Designing a minibinder against ribosomal protein uL24

The target is uL24, a protein of the large ribosomal subunit, here from the bacterial candidate phyla.

Target sequence: MRSNKIKTKKLKFHIKKNDLVEVITGEEKERRGRVLEIISEKTMAIVEGINLVKKHQRARSQTKPSGIVTVPAPIHVSNLVLICPKCGKKAKVRMERIENKRVRICRKCGESIE

Starting binder, 75 residues in four helices: QIRKMIKRRFDFLMGMYIEEDEENADYFDELANNARDAYENGEDATPYFEKLIERFKKDYPDYLYELRFLYQLLR

In silico complex, binder last:
């Protein structure tokens, strides 16, 4: 008997879309932004106003010349810290089960983060 | 400096969680929480790391190398 391909399991991050986060390292250190997108397979997030890069836009007509646009590029989630909406501090998050649901708990103030 | 970087990677890994299996998720959360608490209190986190390594070897091999690396550096 031959088994099918074994898939490795993946862990989930505690940071989700729409969370307020702060950058904890690099030149964007201490800047805050809302998470616009989570890129789970790369362990990255796109954060509003953070990690802005310039991108060349090809010319498409004589009236719309090529130009440079500024867009947020992905940043690794390990460089981000969640800001607790309740206490406003940098949250270290733990997972707990309350009423048979897993919730994020701010380790600083003890309040749930939804 | 180096200790701060190691602590950041440790906090990131311990802040991850299991969503698929309620019993194993609670066990992992307890181990991760205890490991962080022990380290932050200057206590020995080794028992929690050893159990986490066992779990990762069985079910989450993609993260095992980083977990072992952090364990060696935090000892």
């Amino acid at each position: 008997m031959r088994s099918n391909k074994i898939k490795t399991k993946k862990l989930k991050f505690h940071i989700k879309k729409n969370d307020l986060v702060e950058v904890i390292t690099g030149e964007e250190k201490e800047r805050r932004g809302r998470v616009l997108e989570i890129i789970s397979e790369k362990t990255m997030a796109i954060v509003e106003g953070i990690n802005l890069v310039k991108k060349h836009q090809r010319a498409r007509s004589q009236t719309k010349p090529s130009g440079i646009v500024t867009v947020p590029a992905p940043i690794h989630v390990s460089n981000l810290v969640l800001i607790c909406p309740k206490c406003g501090k940098k949250a270290k998050v733990r997972m707990e089960r309350i009423e048979n649901k897993r919730v994020r708990i701010c380790r600083k103030c003890g309040e749930s983060i939804e | 400096q180096i200790r701060k970087m190691i602590k950041r990677r440790f906090d990131f890994l311990m802040g991850m969680y299991i969503e698929e299996d309620e019993e194993n998720a609670d066990y992992f959360d307890e181990l991760a929480n205890n490991a962080r608490d022990a380290y932050e209190n200057g206590e020995d986190a080794t028992p929690y790391f050893e159990k986490l390594i066992e779990r990762f070897k069985k079910d989450y091999p993609d993260y095992l190398y980083e977990l072992r690396f952090l364990y060696q550096l935090l000892r």

The site on the target includes a lysine-rich loop carrying Leu11, Phe13 and His14, a short helix around Val77, and a basic stretch with Lys92, Arg94, Arg97, Arg102 and Arg107. Every structure and outcome here is computed, and none is measured.

Each design is made from, and compared with, the best so far, called the parent sequence. All swaps are in the binder, and residues are the binder's unless identified as the target's.

1. Q: What does A25V+R36Y+R55K+R68Y do to the starting binder?

A: The set is predicted to be helpful and becomes the parent sequence. In helix 2, Arg36 hydrogen-bonds to the target backbone but sits near the like charge of target Arg107. Tyr36 instead rests against target Lys92 and Arg107, plausibly easing repulsion. Val25 touches target Arg102 as alanine does, positions 55 and 68 make no lasting contact, and Glu20 gains salt bridges to target Arg97 and Arg102. No single swap can be credited.

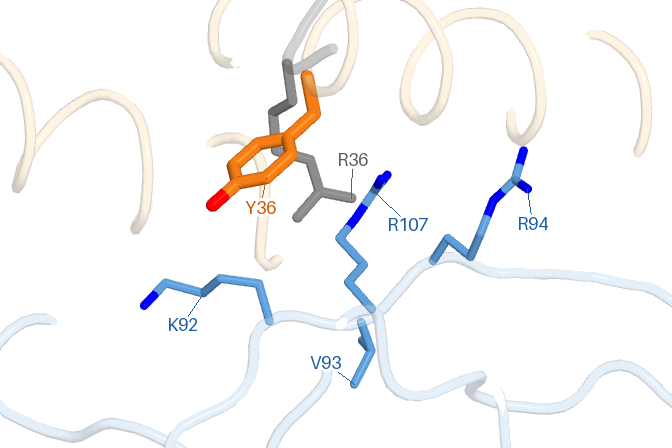
R36Y beside target Lys92 and Arg107, with the old side chain gray, the new one orange and target residues blue. These views use one predicted model apiece and draw its polar contacts as dashes; the discussion ignores those that don't recur across predictions.

2. Q: How does R8K+M16L+E20Q+Y63D fare?

A: It is strongly disfavored by the calculation, which finds no reliable placement for it. In the parent sequence, Arg8 meets target Ile24 and Asn79, Met16 and Tyr63 both lie against target Leu11, and Glu20 pairs with two target arginines. Lost charge or poorer nonpolar packing could be responsible.

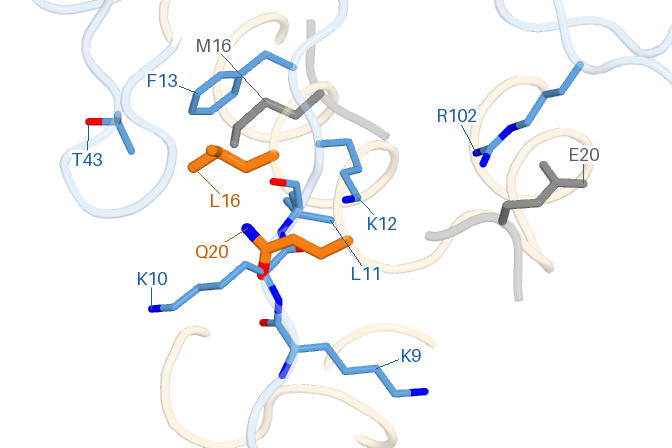
E20Q and M16L laid onto the parent's pose, with target Leu11, Phe13 and Arg102.

3. Q: What follows from E20I+Y63W?

A: The design is far less likely to bind, by the model, and its position is uncertain. Isoleucine cannot keep the salt bridges of loop residue Glu20. In helix 4, tryptophan may fit poorly where Tyr63 touches target Lys10 and hydrogen-bonds to the backbone of target Leu11.

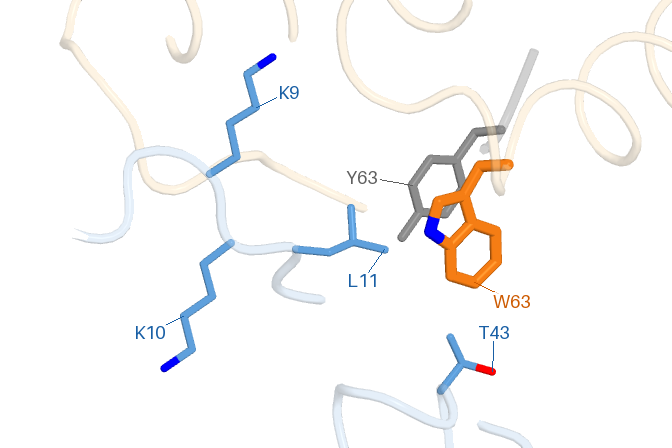
Y63W with target Lys9, Lys10, Leu11 and Thr43.

4. Q: What is the effect of E20K+V25N+D37Q+D59E?

A: It is predicted to be very harmful, leaving no dependable complex. Lys20 brings positive charge to where glutamate pairs with target Arg97 and Arg102, and Gln37 cannot replace the Asp37 salt bridge to target Arg107. Charge mismatch is a likely cause, though the other swaps may contribute.

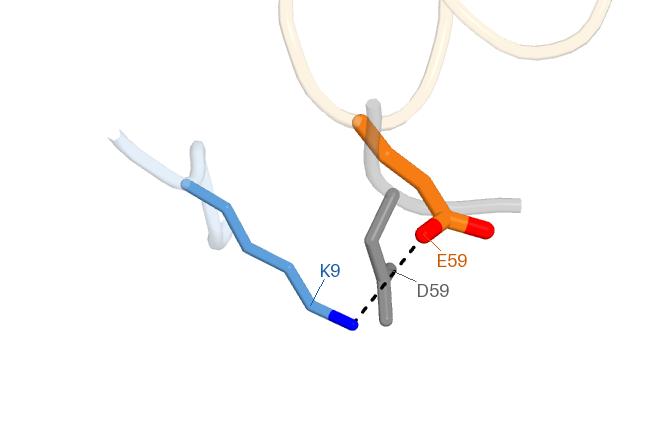
D59E beside target Lys9.

5. Q: What happens with N33K alone?

A: This swap is predicted to destabilize the complex greatly, and no convincing pose emerges. Asn33, in helix 2, lies against target Arg94 and hydrogen-bonds to the backbone of target Met95. A long, positive lysine probably suits neither that bond nor the arginines around it.

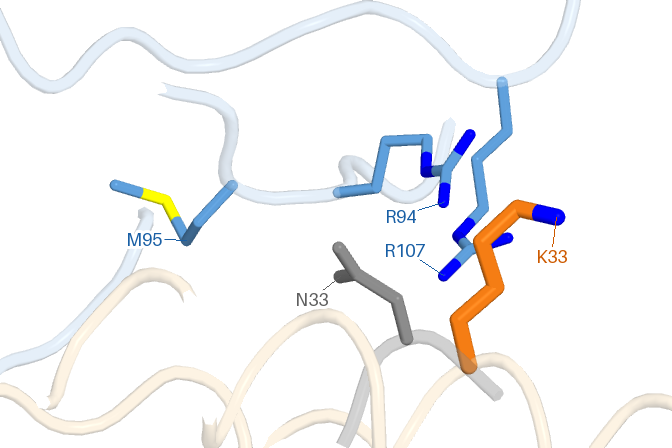
N33K laid onto the parent's pose, with target Arg94, Met95 and Arg107.

6. Q: How does I18P+E30R compare?

A: The modelled interaction gets stronger, and both swaps join the parent sequence. Pro18 keeps the backbone hydrogen bond to target Arg102 and adds contact with target Leu11; its ring may also steady the binder's loop. Arg30 gives up the Glu30 salt bridge to target Arg94, and Asp62 and Tyr63 lose touch with target Lys10. Proline seems the likelier contributor, but it is not tested alone.

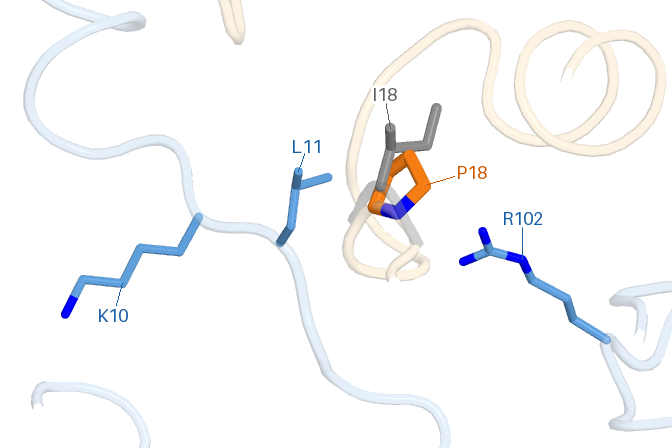
I18P with target Lys10, Leu11 and Arg102.

7. Q: What comes of E20K+E22Y+D26E+D29V?

A: The calculation heavily disfavors it and cannot place it with confidence. All four original residues form salt bridges, variously with target Lys9, Arg97 and Arg102. Removing three acids and adding a lysine probably spoils the match to this positive surface.

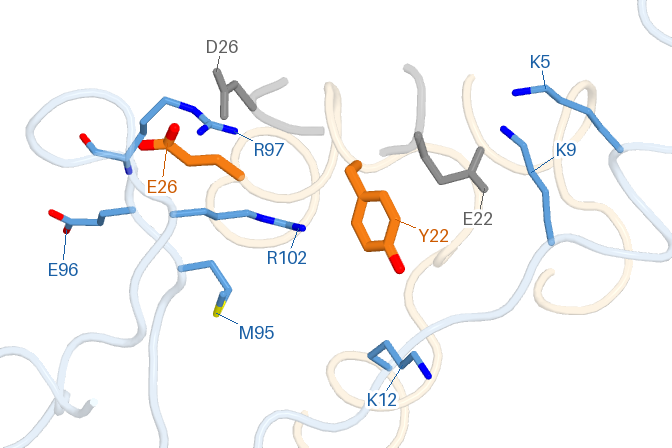
E22Y and D26E laid onto the parent's pose, near target Lys9, Arg97 and Arg102.

8. Q: What does K57A do?

A: It is predicted to stabilize the complex and is carried forward. Neither lysine nor alanine makes a lasting target contact from this spot in helix 3. Elsewhere, Asn33 gains a backbone hydrogen bond to target Arg107, while Gly15 loses a bond to target His14 but keeps their backbone pairing. These contacts do not explain the gain.

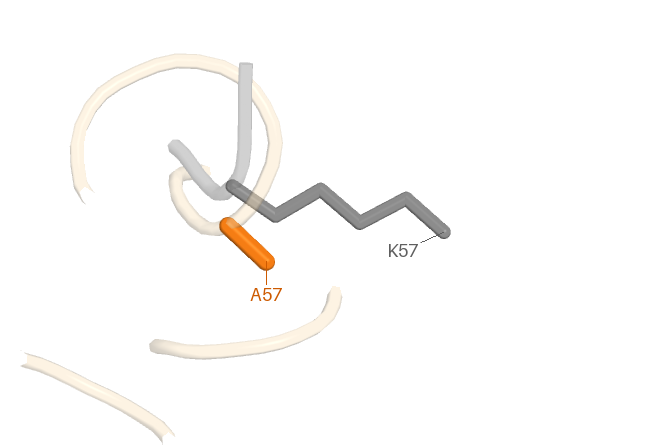
K57A, with no target residue near enough to draw.

9. Q: How does the model respond to D29T+A32Y?

A: The modelled interaction gets much weaker. In helix 2, Asp29 touches target Met95 and forms a salt bridge with target Arg102, whereas Thr29 offers only a hydrogen bond to that arginine. Ala32 grazes target Arg107, and Tyr32 finds no steady partner. Lost charge, added bulk or both may be the cause.

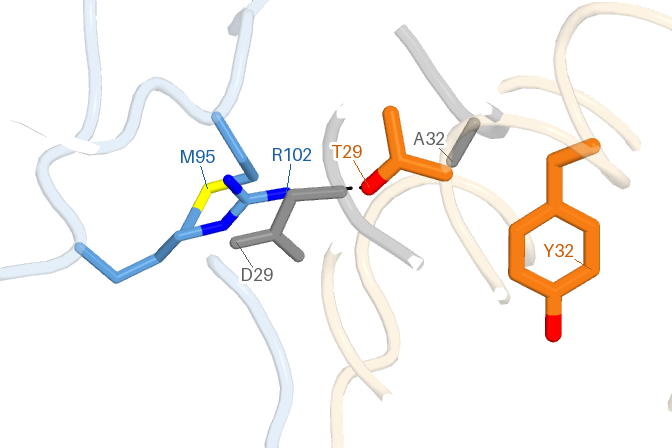
D29T and A32Y with target Met95 and Arg102.

10. Q: What about G15L+E20W+E22Q+D26E?

A: By the model, binding is much less likely, with no trustworthy pose. Gly15, at the end of helix 1, pairs backbone to backbone with target His14, and leucine might crowd that approach. Losing the Glu20 and Glu22 salt bridges is also a plausible reason.

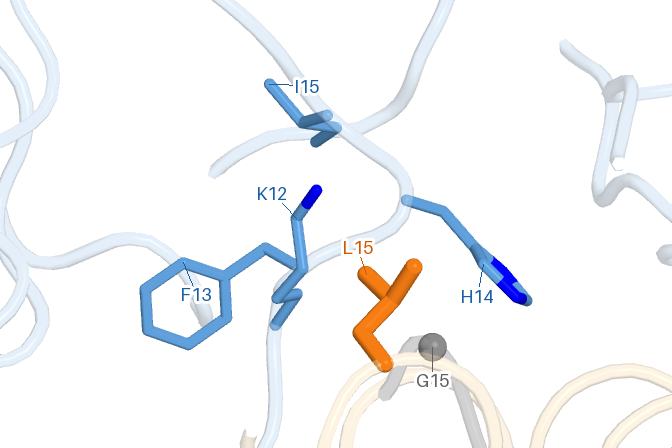
G15L laid onto the parent's pose, with target Lys12, Phe13, His14 and Ile15.

11. Q: Where does G15Q+V25A+P47E+D59K lead?

A: The combination is predicted to be harmful. Gln15 keeps the backbone pairing and adds contacts with target Lys92 and Val93, but Ala25 only brushes target Arg102. Lys59 loses the salt bridge and backbone bond that Asp59 makes with target Lys9, while position 47 stays out of contact. The losses seem to outweigh the additions.

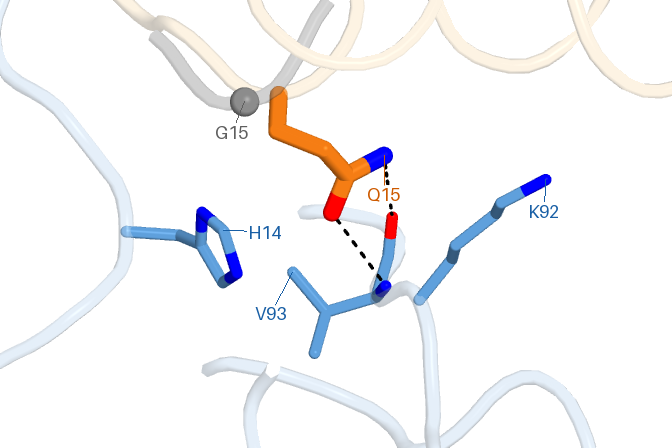
G15Q with target His14, Lys92 and Val93.

12. Q: How does M16F+D37N turn out?

A: It is predicted to destabilize the complex severely, leaving the binder's placement unsettled. Met16 nestles against target Leu11 and Phe13, where a rigid ring may fit less well than a flexible chain. Neutral Asn37 also cannot keep the salt bridges to target Arg94 and Arg107.

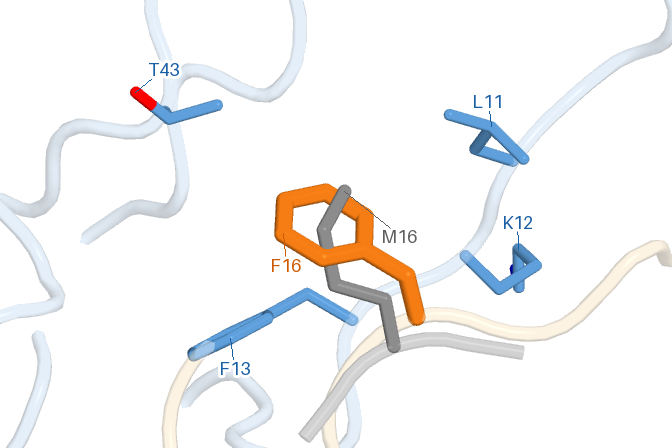
M16F with target Leu11, Lys12, Phe13 and Thr43.

13. Q: What is the result of D11L+D26N?

A: The pair is predicted to be harmless but no improvement, so the parent sequence stays. Leu11 touches target Lys92 as aspartate does. Asn26 still lies against target Arg97 without the salt bridge, and Arg8 gains a hydrogen bond to target Asn79. The charge at position 26 appears dispensable in this setting.

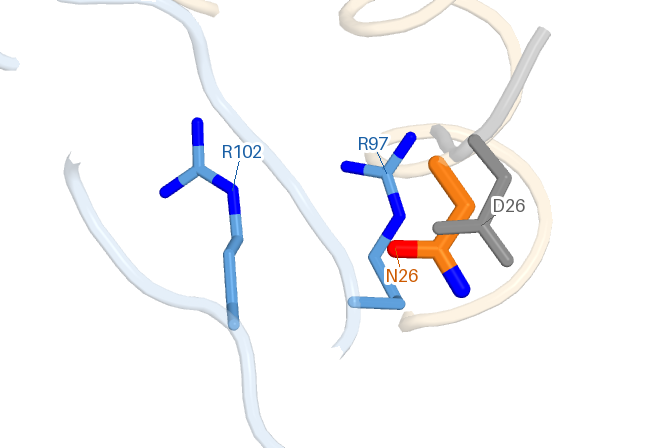
D26N beside target Arg97 and Arg102.

14. Q: What happens with D29E+E40A?

A: The modelled interaction stays about the same, and the swaps are not kept. Glu29 holds the contact with target Met95 but trades the salt bridge to target Arg102 for a hydrogen bond to target His14. Ala40 loses only a glancing contact with target Arg107. Negative charge at position 29 may matter more than its exact partner.

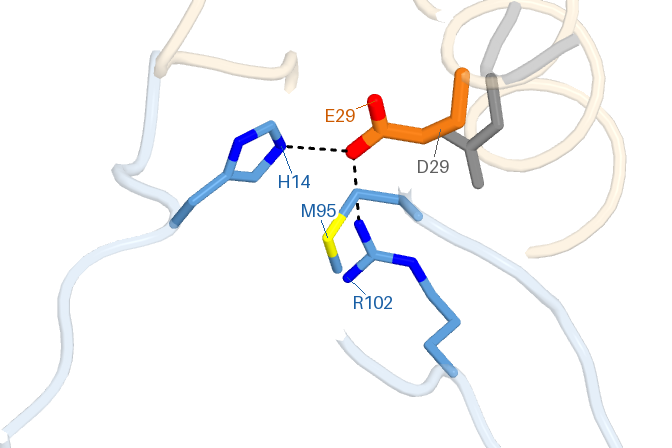
D29E with target His14, Met95 and Arg102.

15. Q: How does R8H+Y17W+V25Y+N33T fare?

A: This design is strongly disfavored by the calculation and has no reliable bound arrangement. Tyr17 sits among target Lys12, Phe13, His14, Met95 and Arg102 and hydrogen-bonds to target Lys16. Enlarging both it and Val25 may crowd the area, though the contacts of Arg8 and Asn33 are also at stake.

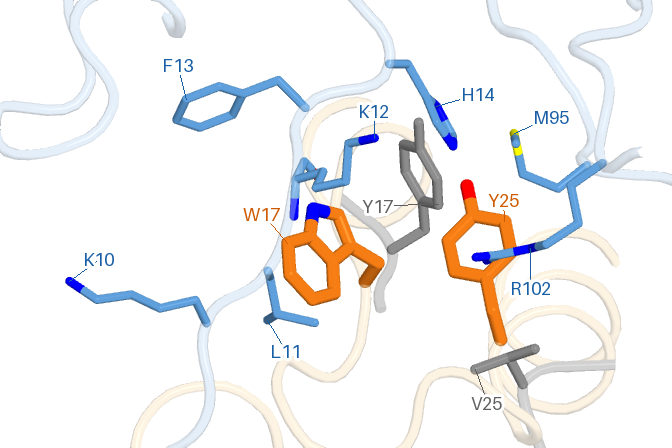
Y17W and V25Y laid onto the parent's pose, with target Lys12, His14, Met95 and Arg102.

16. Q: What does P18Q do on its own?

A: The swap is predicted to be very harmful, and the model settles on no clear complex. Pro18 rests on target Leu11 while its backbone bonds to target Arg102. Since both isoleucine and proline are accommodated here, the position probably prefers a nonpolar residue that restricts the loop's motion.

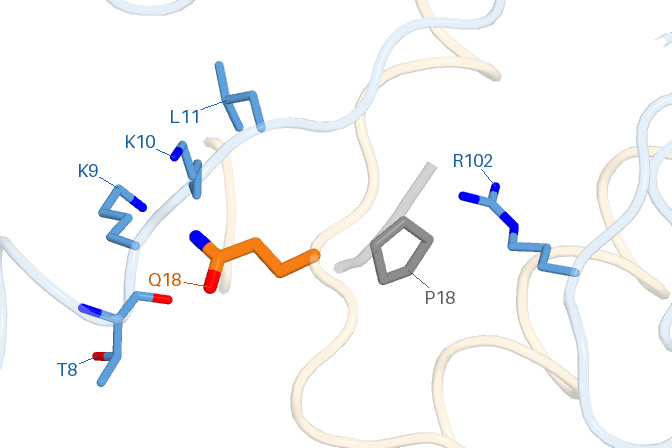
P18Q with target Lys9, Lys10, Leu11 and Arg102.

17. Q: What is the effect of K4E+Y17D+D29Y+N33Y?

A: The model makes binding far less likely and gives no credible pose. Aspartate cannot fill the space of the Tyr17 ring, and bulky tyrosines replace the short polar Asp29 and Asn33 beside target Met95. Lys4 has no lasting contact, so its swap is the least likely cause.

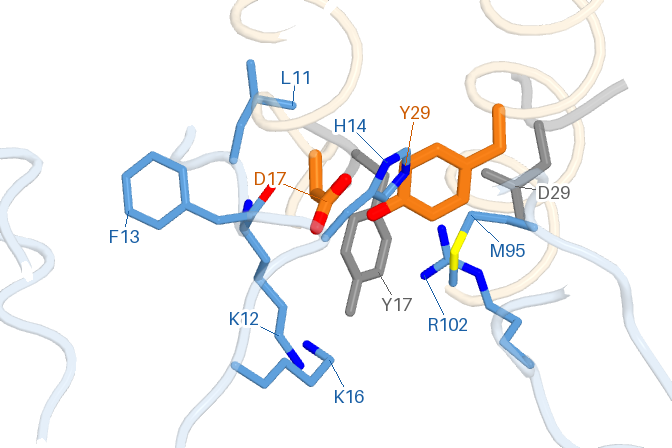
Y17D and D29Y laid onto the parent's pose, with target Phe13, His14, Met95 and Arg102.

18. Q: How does E22S compare?

A: It is neither favored nor disfavored by the calculation, and the parent sequence stands. The Glu22 salt bridge to target Lys9 disappears, and Ser22 makes a backbone hydrogen bond to target Arg97. Either the bridge is worth little or the new bond offsets its loss.

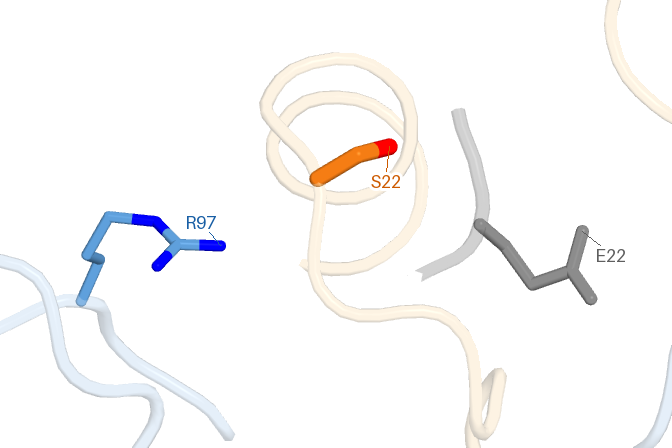
E22S beside target Arg97, with the old binder laid onto the new pose.

19. Q: What comes of F12L+E20Q+E22A+Y60W?

A: The set is predicted to destabilize the complex greatly, with no dependable placement. Phe12 covers target Phe13, His76, Val77 and Ser78, a patch that leucine may fill less well. The Glu20 charge is also removed, and Tyr60, which lies on target Lys9 and Leu11, is enlarged, so the cause cannot be singled out.

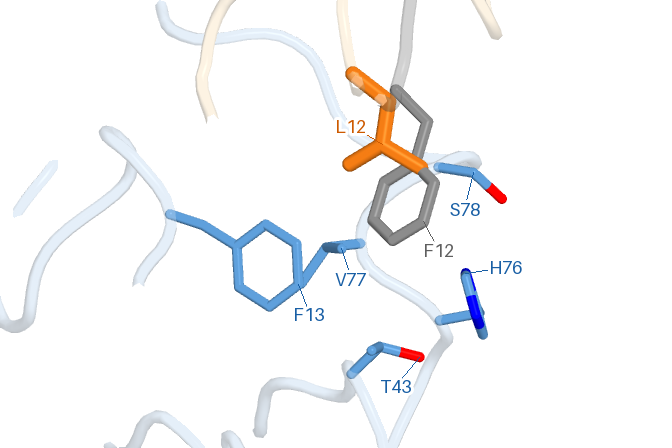
F12L with target Phe13, Thr43, His76, Val77 and Ser78.

The best overall is design 8, which carries I18P+A25V+E30R+R36Y+R55K+K57A+R68Y. The calculation favors it far above the starting binder and predicts its interface with confidence.

Final sequence: QIRKMIKRRFDFLMGMYPEEDEENVDYFDRLANNAYDAYENGEDATPYFEKLIEKFAKDYPDYLYELYFLYQLLR

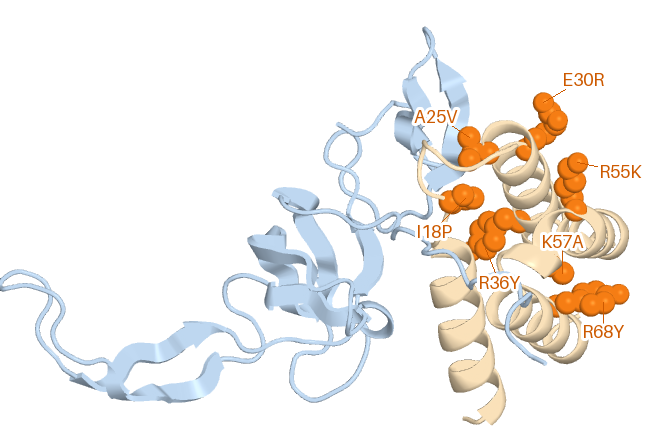
The whole final complex, with the target pale blue, the binder pale orange and side chains that differ from the start as orange spheres.

What does this target want from a binder? The predictions favor a largely nonpolar center, with Phe12, Met16, Tyr17 and Pro18 fitted around target Leu11, Phe13 and His14, and Tyr60 and Tyr63 alongside. Gly15 and Tyr17 pair with the backbone of that target loop. Around this center they favor acids facing the target's lysines and arginines, at positions 20, 29, 37 and perhaps 59, although that evidence comes from combined swaps. Helix 2 does best in the model with a small, neutral, hydrogen-bonding Asn33 and, as part of a set, tyrosine rather than arginine at 36. The acids at 11, 22, 26 and 40 appear replaceable.

The clearest things to avoid, each disfavored as a single swap, are lysine at 33 and glutamine at 18. The predictions also go against every design that replaces Glu20 or reshapes the side chains at 12, 16 or 17, though those changes always come with others.